Researcher: The target is LADA_0F14906g1_1, from Lachancea, with the sequence: MFKIAFQRPIAARPAVLRTLRFQSTVTQLESLQDFQKAVANKNLSVIDFYATWCGPCKAIAPHFEKLSEKNPEVDFYRVDVDNSPDVAGYCGVSAMPTFLLAKESQTVGKVVGADVRGLTQAISDLKN

The starting minibinder is: DVDRFMDRAFAEARRARDFREYLRIAIRVHEYFERHYPGDPRLWRRYLREFRRIAERKFSRMQ

The two are predicted to dock like this:
């Protein structure tokens, strides 16, 4: 009579399966409070500081998405420097794009520019 | 007066020599709206559109 453990069929529903497949998404940070909470985690956090008018930022964005998918143990964020200039200022951003790598509220790395190889290497080195 | 404050801020942003100087102005504007209009992010976003136009003109080819 229990033809399927409904606990199992939930996993078979398309929405649940898609959720399990796409658990490494890039999260937008808008406030300094959310930024500080995000980087307090023990896991590596990588933050893409970008602007909508920045060509190199747009060029690297798909690679950043791919890195988020390949590194599910790492938390990936983005910050629009025009929308959240307080976060950008707090982090000392002076060029775009800038990628901040952080653990436990400490900066552990920084990649300036649309440097896919440098970013990939930094994540590999720091994710532990 | 919001209009007078913003006219000054836009003039300063247009004169900014680099992104760091621009960002300092943007931070000051953001803090102004947080202080005077804390529950209304829509007013800030309206002026943000003009800030983005200024930044795009000055920094879109920043390398």
């Amino acid at each position: 009579m229990f033809k399927i453990a409904f606990q199992r069929p939930i996993a078979a529903r398309p929405a649940v399966l898609r959720t399990l497949r796409f658990q490494s998404t890039v999260t937008q940070l808008e406030s300094l409070q959310d930024f500080q909470k995000a980087v307090a985690n023990k896991n590596l956090s990588v933050i893409d500081f970008y602007a909508t008018w920045c060509g190199p930022c747009k060029a690297i964005a798909p690679h950043f998405e791919k890195l988020s998918e390949k590194n599910p143990e790492v938390d990936f964020y983005r910050v629009d420097v025009d929308n959240s200039p307080d976060v950008a200022g707090y982090c000392g951003v002076s060029a775009m794009p800038t990628f901040l790598l952080a653990k436990e509220s400490q900066t552990v790395g920084k990649v300036v520019g649309a440097d896919v190889r440098g970013l990939t290497q930094a994540i590999s080195d720091l994710k532990n | 007066d919001v209009d007078r404050f913003m006219d000054r801020a836009f003039a300063e942003a247009r004169r900014a020599r680099d992104f760091r100087e621009y960002l300092r102005i943007a931070i000051r504007v953001h803090e102004y709206f947080e202080r005077h209009y804390p529950g209304d992010p829509r007013l800030w976003r309206r002026y943000l559109r003009e800030f983005r136009r200024i930044a795009e003109r000055k920094f879109s080819r920043m390398q």

Modeller: Every structure and binding effect discussed here is computed rather than measured.

Researcher: Does A55K strengthen the binder's hold on the target?

Modeller: No, predicted binding gets far weaker. A55, in the binder's third helix, rests against target W53, and with lysine there the complex has no reliable modelled arrangement. A long, charged side chain probably fits poorly where a methyl group meets the tryptophan ring. The starting sequence remains the working design.

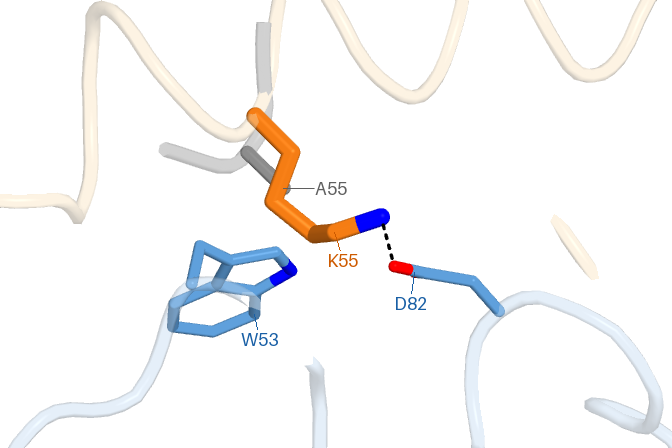
A55K beside target W53 and D82, with the old side chain in gray, the new one in orange and target residues in blue. In every panel, a dashed line is a polar contact in that particular model; some don't hold up in repeat predictions, and the text doesn't count them.

Researcher: What do Y22F, R45N and S60L together do to the strength of the complex?

Modeller: They are predicted to weaken it greatly, and are dropped. In the working design, Y22 on the second helix hydrogen-bonds to target D82, R45 has no stable partner on the target, and loop residue S60 grazes target W53 and G55. The variant cannot be placed with confidence. Phenylalanine lacks the hydroxyl for the bond to D82, a plausible cause, but these changes cannot be judged separately.

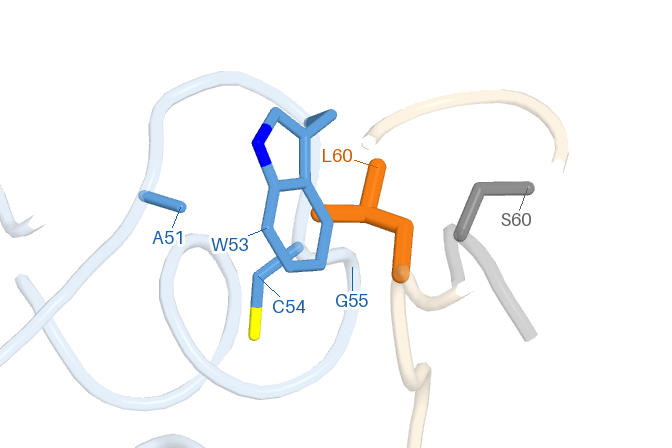
S60L, with the variant overlaid on the earlier design's pose, near target W53, C54 and G55.

Researcher: Suppose W44R is introduced. What happens to binding?

Modeller: It is predicted to improve, so W44R enters the working design. The tryptophan, on the third helix, only brushes target D82 and N83, whereas arginine hydrogen-bonds to both the backbone and side chain of N83. A flexible hydrogen-bond donor seems to suit this polar target loop better than a bulky ring.

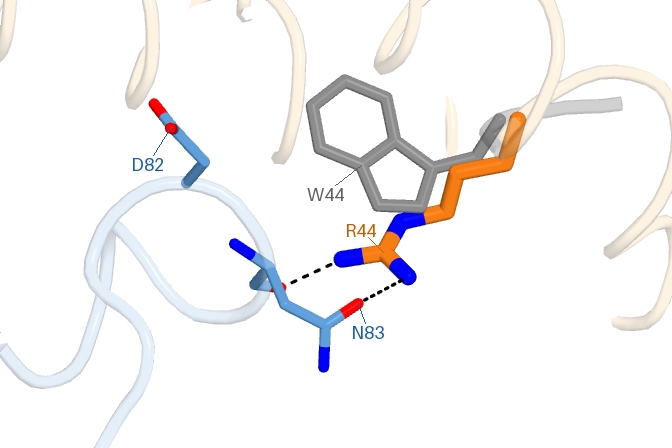
W44R beside target D82 and N83.

Researcher: Does binding rise after L23S, A26L and L48K?

Modeller: No, computed binding falls sharply, and none is kept. Binder L23 lies against target P85 and A88, and serine gives up both. Leucine at 26 retains target P85 and adds D82. Lysine at 48 trades target D82 for N83, bonding to its backbone, while binder R44 loses its own bond to that backbone. Lost nonpolar packing and competition for N83 could both contribute.

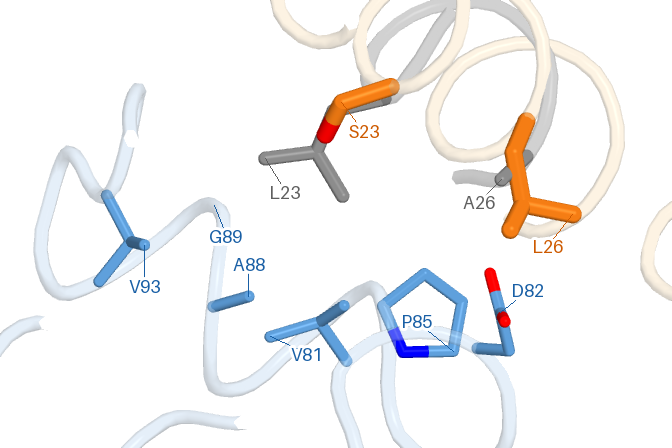
L23S and A26L near target D82, P85 and A88.

Researcher: Would Q63V make the binder better?

Modeller: Probably not; it looks worse in the prediction, so Q63 stays. This last binder residue lightly touches target P56. Valine does too, and also grazes target A95 and M96, while binder F19 loses contact with target V93. Faint new contacts at the tail may not repay that loss.

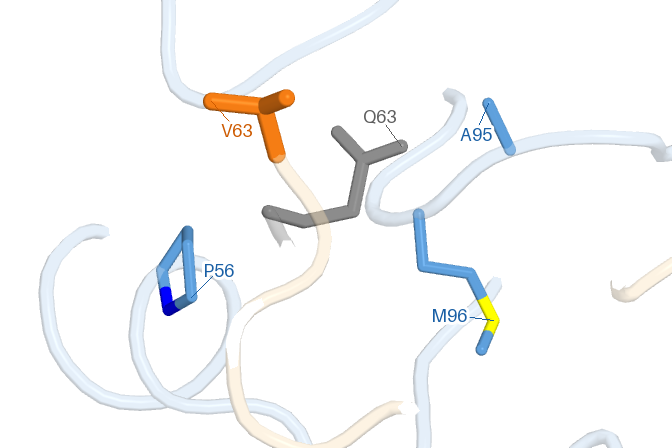
Q63V beside target P56, A95 and M96.

Researcher: For binding, is the F19L variant an upgrade or a downgrade?

Modeller: A large predicted downgrade, so F19 stays. From the second helix, its ring spans target W53, V81, V93, S94 and M96. Leucine picks up A95 but loses V81 and V93, and binder L23 shifts from target P85 to V81. The smaller side chain apparently cannot fill this mostly hydrophobic patch.

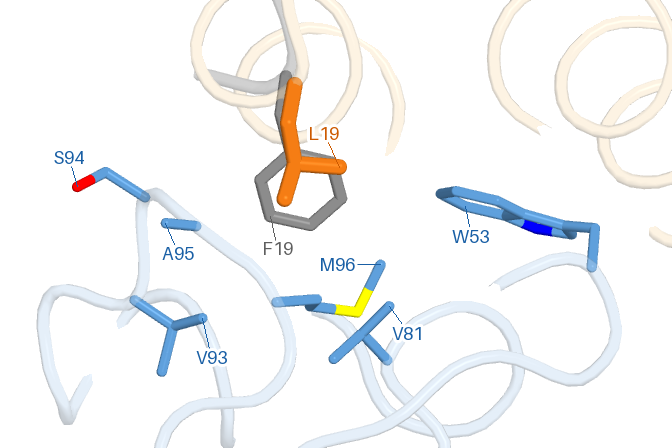
F19L among target W53, V81, V93, S94, A95 and M96.

Researcher: Do A26R, I27R and E56S strengthen binding?

Modeller: No, predicted binding stays about the same, and they are not carried forward. Both arginines preserve contact with target P85. Binder R26 adds a salt bridge to target D82 and a hydrogen bond to its backbone, and R27 reaches target G89. Serine at 56, however, only skims target W53, where glutamate packs. Gains and losses may cancel, or each may matter little.

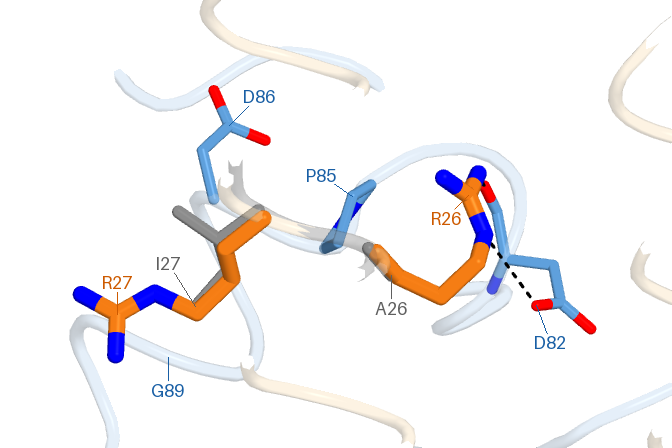
A26R and I27R near target D82, P85, D86 and G89.

Researcher: What does L48F do to the strength of the complex?

Modeller: It weakens the modelled complex greatly, so leucine stays. L48, on the third helix, sits against target D82, and phenylalanine keeps that contact while adding target P85. The contacts alone do not explain the drop, though the ring may crowd a loop that neighbouring binder residues hold by hydrogen bonds.

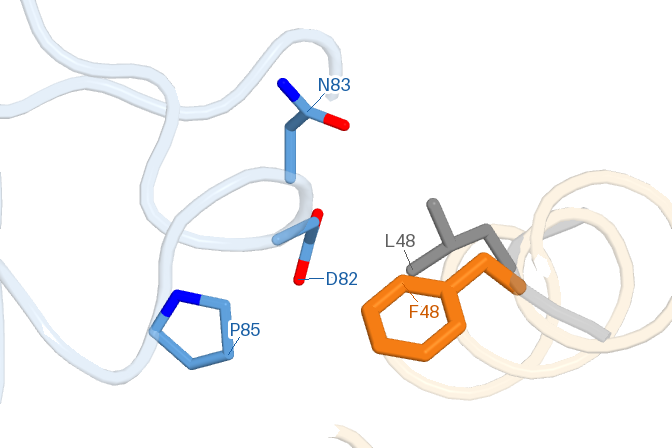
L48F beside target D82, N83 and P85.

Researcher: Suppose the binder carries A55I. What happens then?

Modeller: Binding is expected to weaken, and A55 is retained. Isoleucine touches target W53 just as alanine does. Since lysine also fares badly here, size is a likely problem: even a hydrophobic replacement may keep the helix from settling close to the tryptophan.

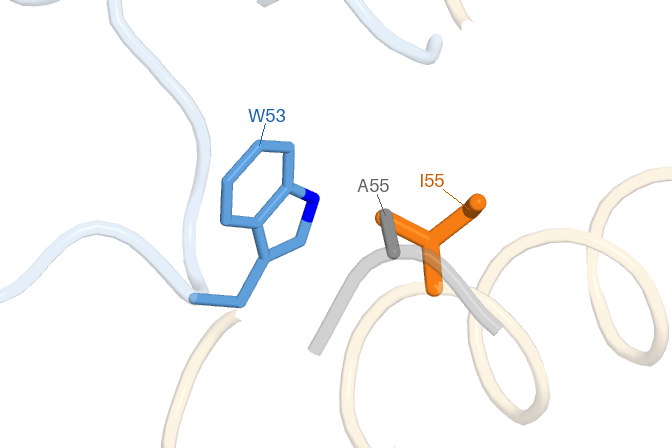
A55I beside target W53.

Researcher: Tell me whether binding rises after A26N.

Modeller: Yes, it rises in the prediction, and A26N joins W44R in the working design. Asparagine keeps alanine's contact with target P85 and adds a hydrogen bond to target D82. Binder R52 also gains a hydrogen bond to target T52. The short amide seems well sized to reach the aspartate while staying against the proline. Leucine and arginine reach D82 too, but their companion changes obscure their own effects.

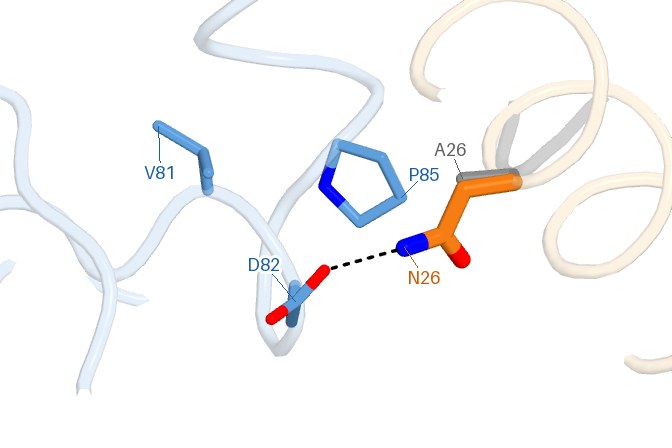
A26N near target V81, D82 and P85.

Researcher: Would E34R, E56A and R61D make the binder better?

Modeller: Probably, yes; computed binding improves, and all three enter the working design. Binder position 34 has no lasting target contact with either side chain. Alanine at 56 maintains the packing against target W53, and aspartate at loop position 61 makes a glancing new contact with target P56. These small differences do not explain the gain, and no single change can take the credit.

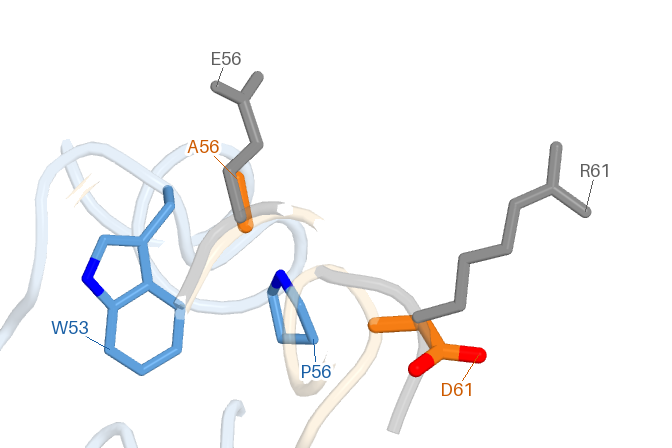
E56A and R61D near target W53 and P56.

Researcher: On this working design, is F19L an upgrade or a downgrade?

Modeller: A predicted downgrade again, so F19 remains. Leucine once more gains target A95 at the expense of V81 and V93. Binder L23 picks up V81 but now leaves both target P85 and A88. The repeat suggests that phenylalanine both fills its own site and helps keep L23 in place.

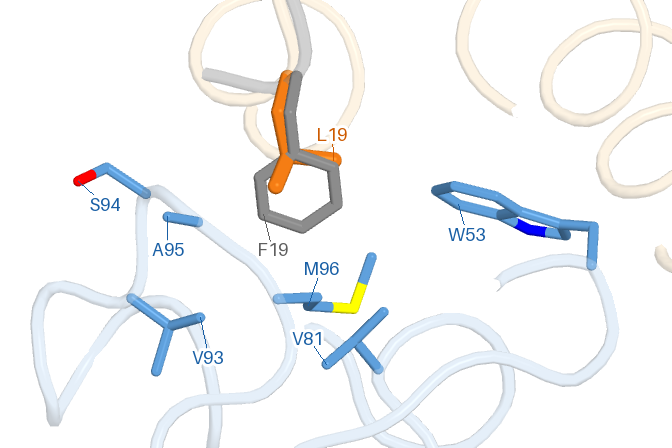
F19L with target W53, V81, V93, S94, A95 and M96.

Researcher: Does H30Y strengthen binding?

Modeller: No, modelled binding is about the same, and H30 stays. Both rings reach from the second helix to target P85 and D86. Tyrosine adds a hydrogen bond to D86, but binder A56 loses target W53 and binder Q63 loses target P56. Those losses may offset the bond, or the bond may be worth little in competition with water.

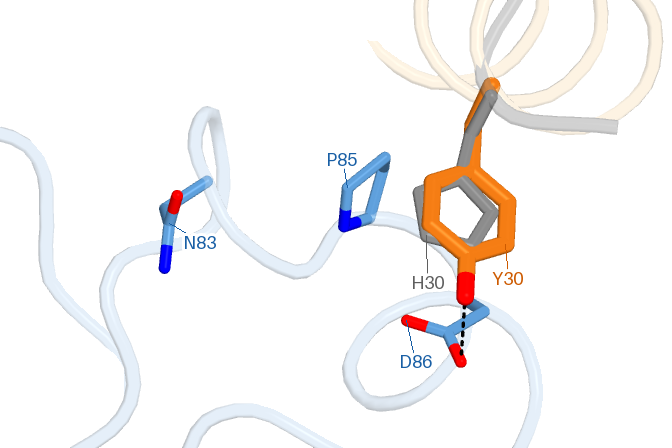
H30Y beside target N83, P85 and D86.

Researcher: What does R20Y do to the complex?

Modeller: It is predicted to weaken it, so R20 is kept. This second-helix arginine lies against target S94 and hydrogen-bonds to it, while tyrosine finds no stable contact. Binder R44 also exchanges its bond to the backbone of target D82 for one to the N83 side chain, and binder E31 comes near target D86. Losing S94 and bringing negative charges together are both plausible costs.

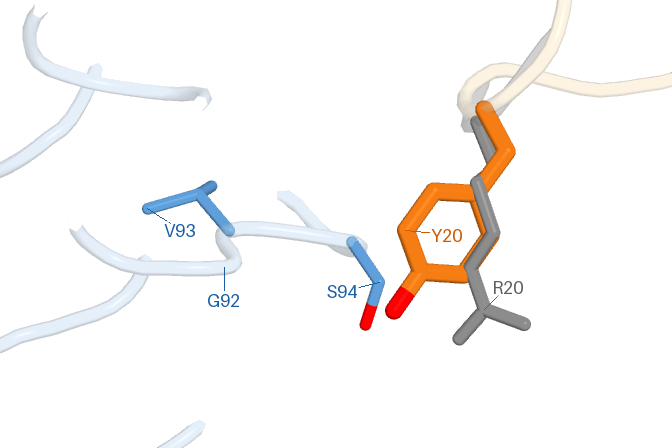
R20Y near target G92, V93 and S94.

Researcher: Suppose A56K goes in. What happens to binding?

Modeller: Little change is predicted, and A56 stays. Lysine leans on target W53 as alanine does, presumably through the hydrocarbon part of its side chain. Binder position 56 appears to have room for length and charge that neighbouring position 55 lacks.

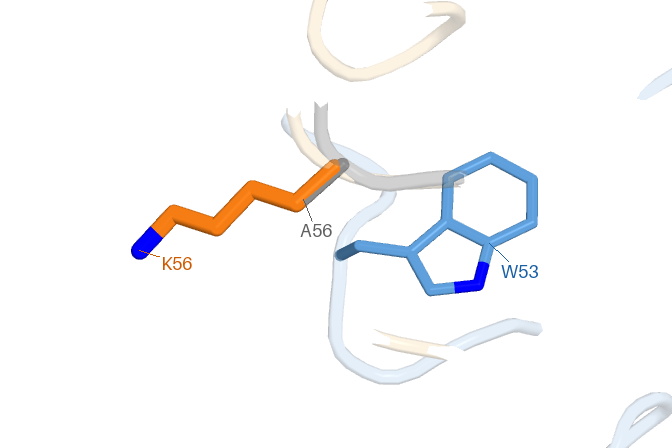
A56K beside target W53.

Researcher: Does binding rise after M62L?

Modeller: No, computed binding stays flat, and the change is set aside. M62, in the binder's tail, nestles against target A95 and M96. Leucine holds neither, and binder A56 also slips off target W53. These contacts therefore seem to contribute little.

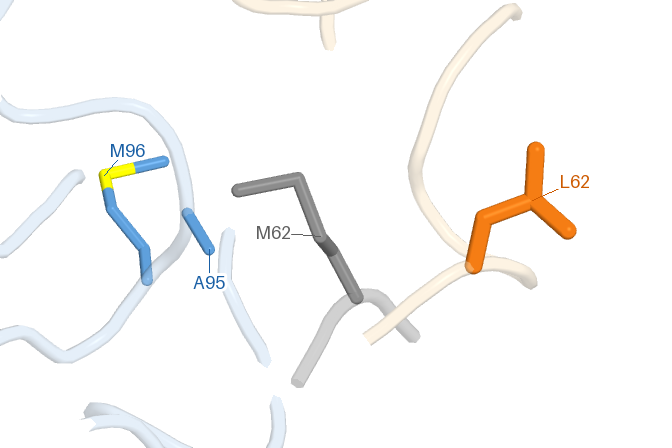
M62L near target A95 and M96.

Researcher: Would L23K make the binder better?

Modeller: Probably not; predicted binding is worse, so L23 stays. Lysine gives up leucine's packing with target P85 and A88 for a hydrogen bond to the backbone of target V93. That bond apparently cannot replace nonpolar contact with proline and alanine, which is consistent with the earlier variant containing L23S.

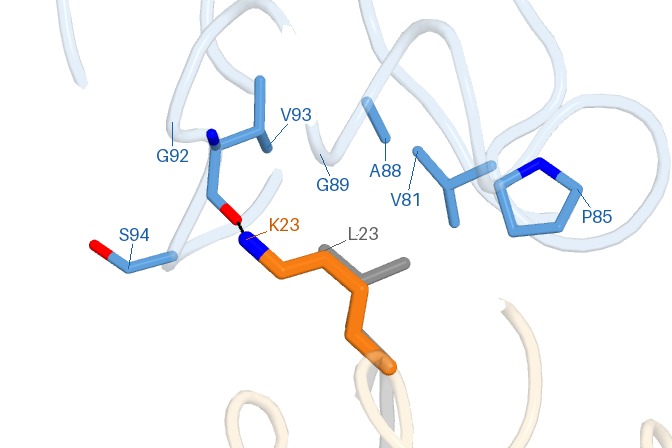
L23K among target V81, P85, A88 and V93.

Researcher: Is the R44I variant an upgrade or a downgrade?

Modeller: A downgrade in the prediction, so arginine remains. In the working design, R44 hydrogen-bonds to the backbone of target D82 and N83. Isoleucine's side chain cannot, and it makes no lasting contact. Binder H30 leaves target D86 for N83 and the D82 backbone, and binder R52 bonds to N83, seemingly without compensating. As with tryptophan, the comparison suggests a need for arginine's reach and hydrogen bonding.

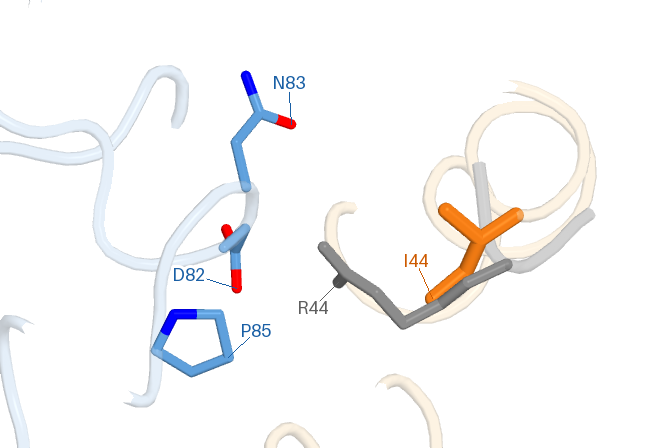
R44I near target D82, N83 and P85.

Researcher: Does M62F strengthen binding?

Modeller: No, it is expected to stay about the same, and M62 is retained. Phenylalanine preserves the contacts with target A95 and M96, while binder A56 loses target W53. With methionine, leucine and phenylalanine faring alike, this tail position looks tolerant of different hydrophobic shapes.

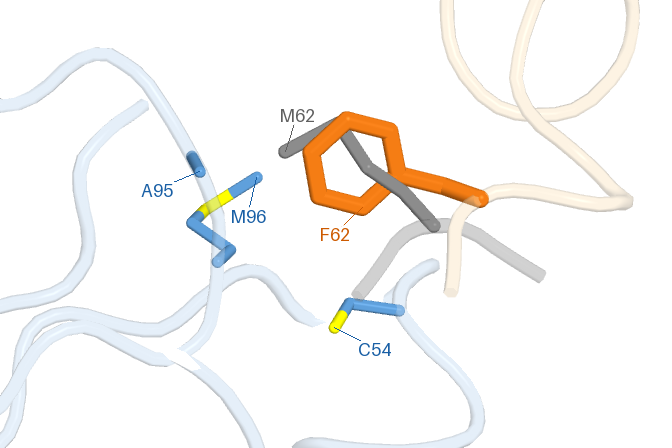
M62F beside target C54, A95 and M96.

Researcher: Which design is best overall?

Modeller: The one carrying A26N, E34R, W44R, E56A and R61D. It is predicted to bind far better than the start, with a confidently modelled interface. Its sequence is: DVDRFMDRAFAEARRARDFREYLRINIRVHEYFRRHYPGDPRLRRRYLREFRRIAARKFSDMQ

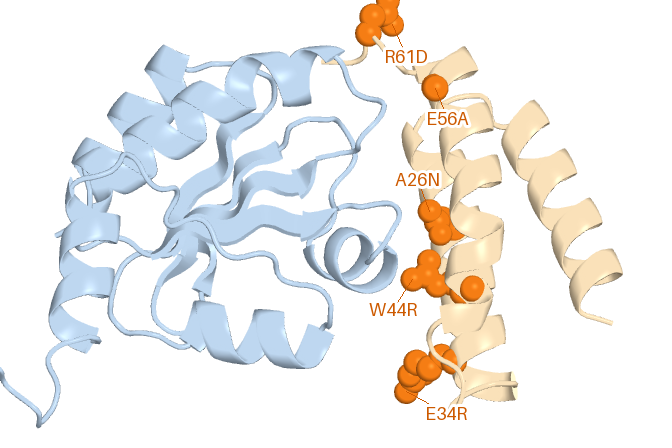
The whole final complex, with the target in pale blue, the binder in pale orange and the side chains that differ from the start as orange spheres.

Researcher: What does this target want from a binder?

Modeller: The predictions favor close nonpolar packing beside a network of hydrogen bonds. On the binder, that means phenylalanine at 19 for the patch around target W53, V81, V93 and M96, leucine at 23 for target P85 and A88, and a small alanine at 55 against W53.

Around target D82 and N83, they favor hydrogen-bond donors, namely binder N26 and R44, with leucine rather than phenylalanine at 48. Arginine is also preferred at 20, facing target S94. Binder Y22 bonds to D82, and binder R52 forms salt bridges with target D80 and D82, although no variant isolates the worth of either.

The predictions argue against enlarging binder positions 48 or 55, shrinking 19, putting charge at 23, or swapping the arginines at 20 and 44 for aromatic or nonpolar residues. Positions 30, 56 and 62 tolerate the replacements tried, and an extra contact does not by itself mean stronger predicted binding.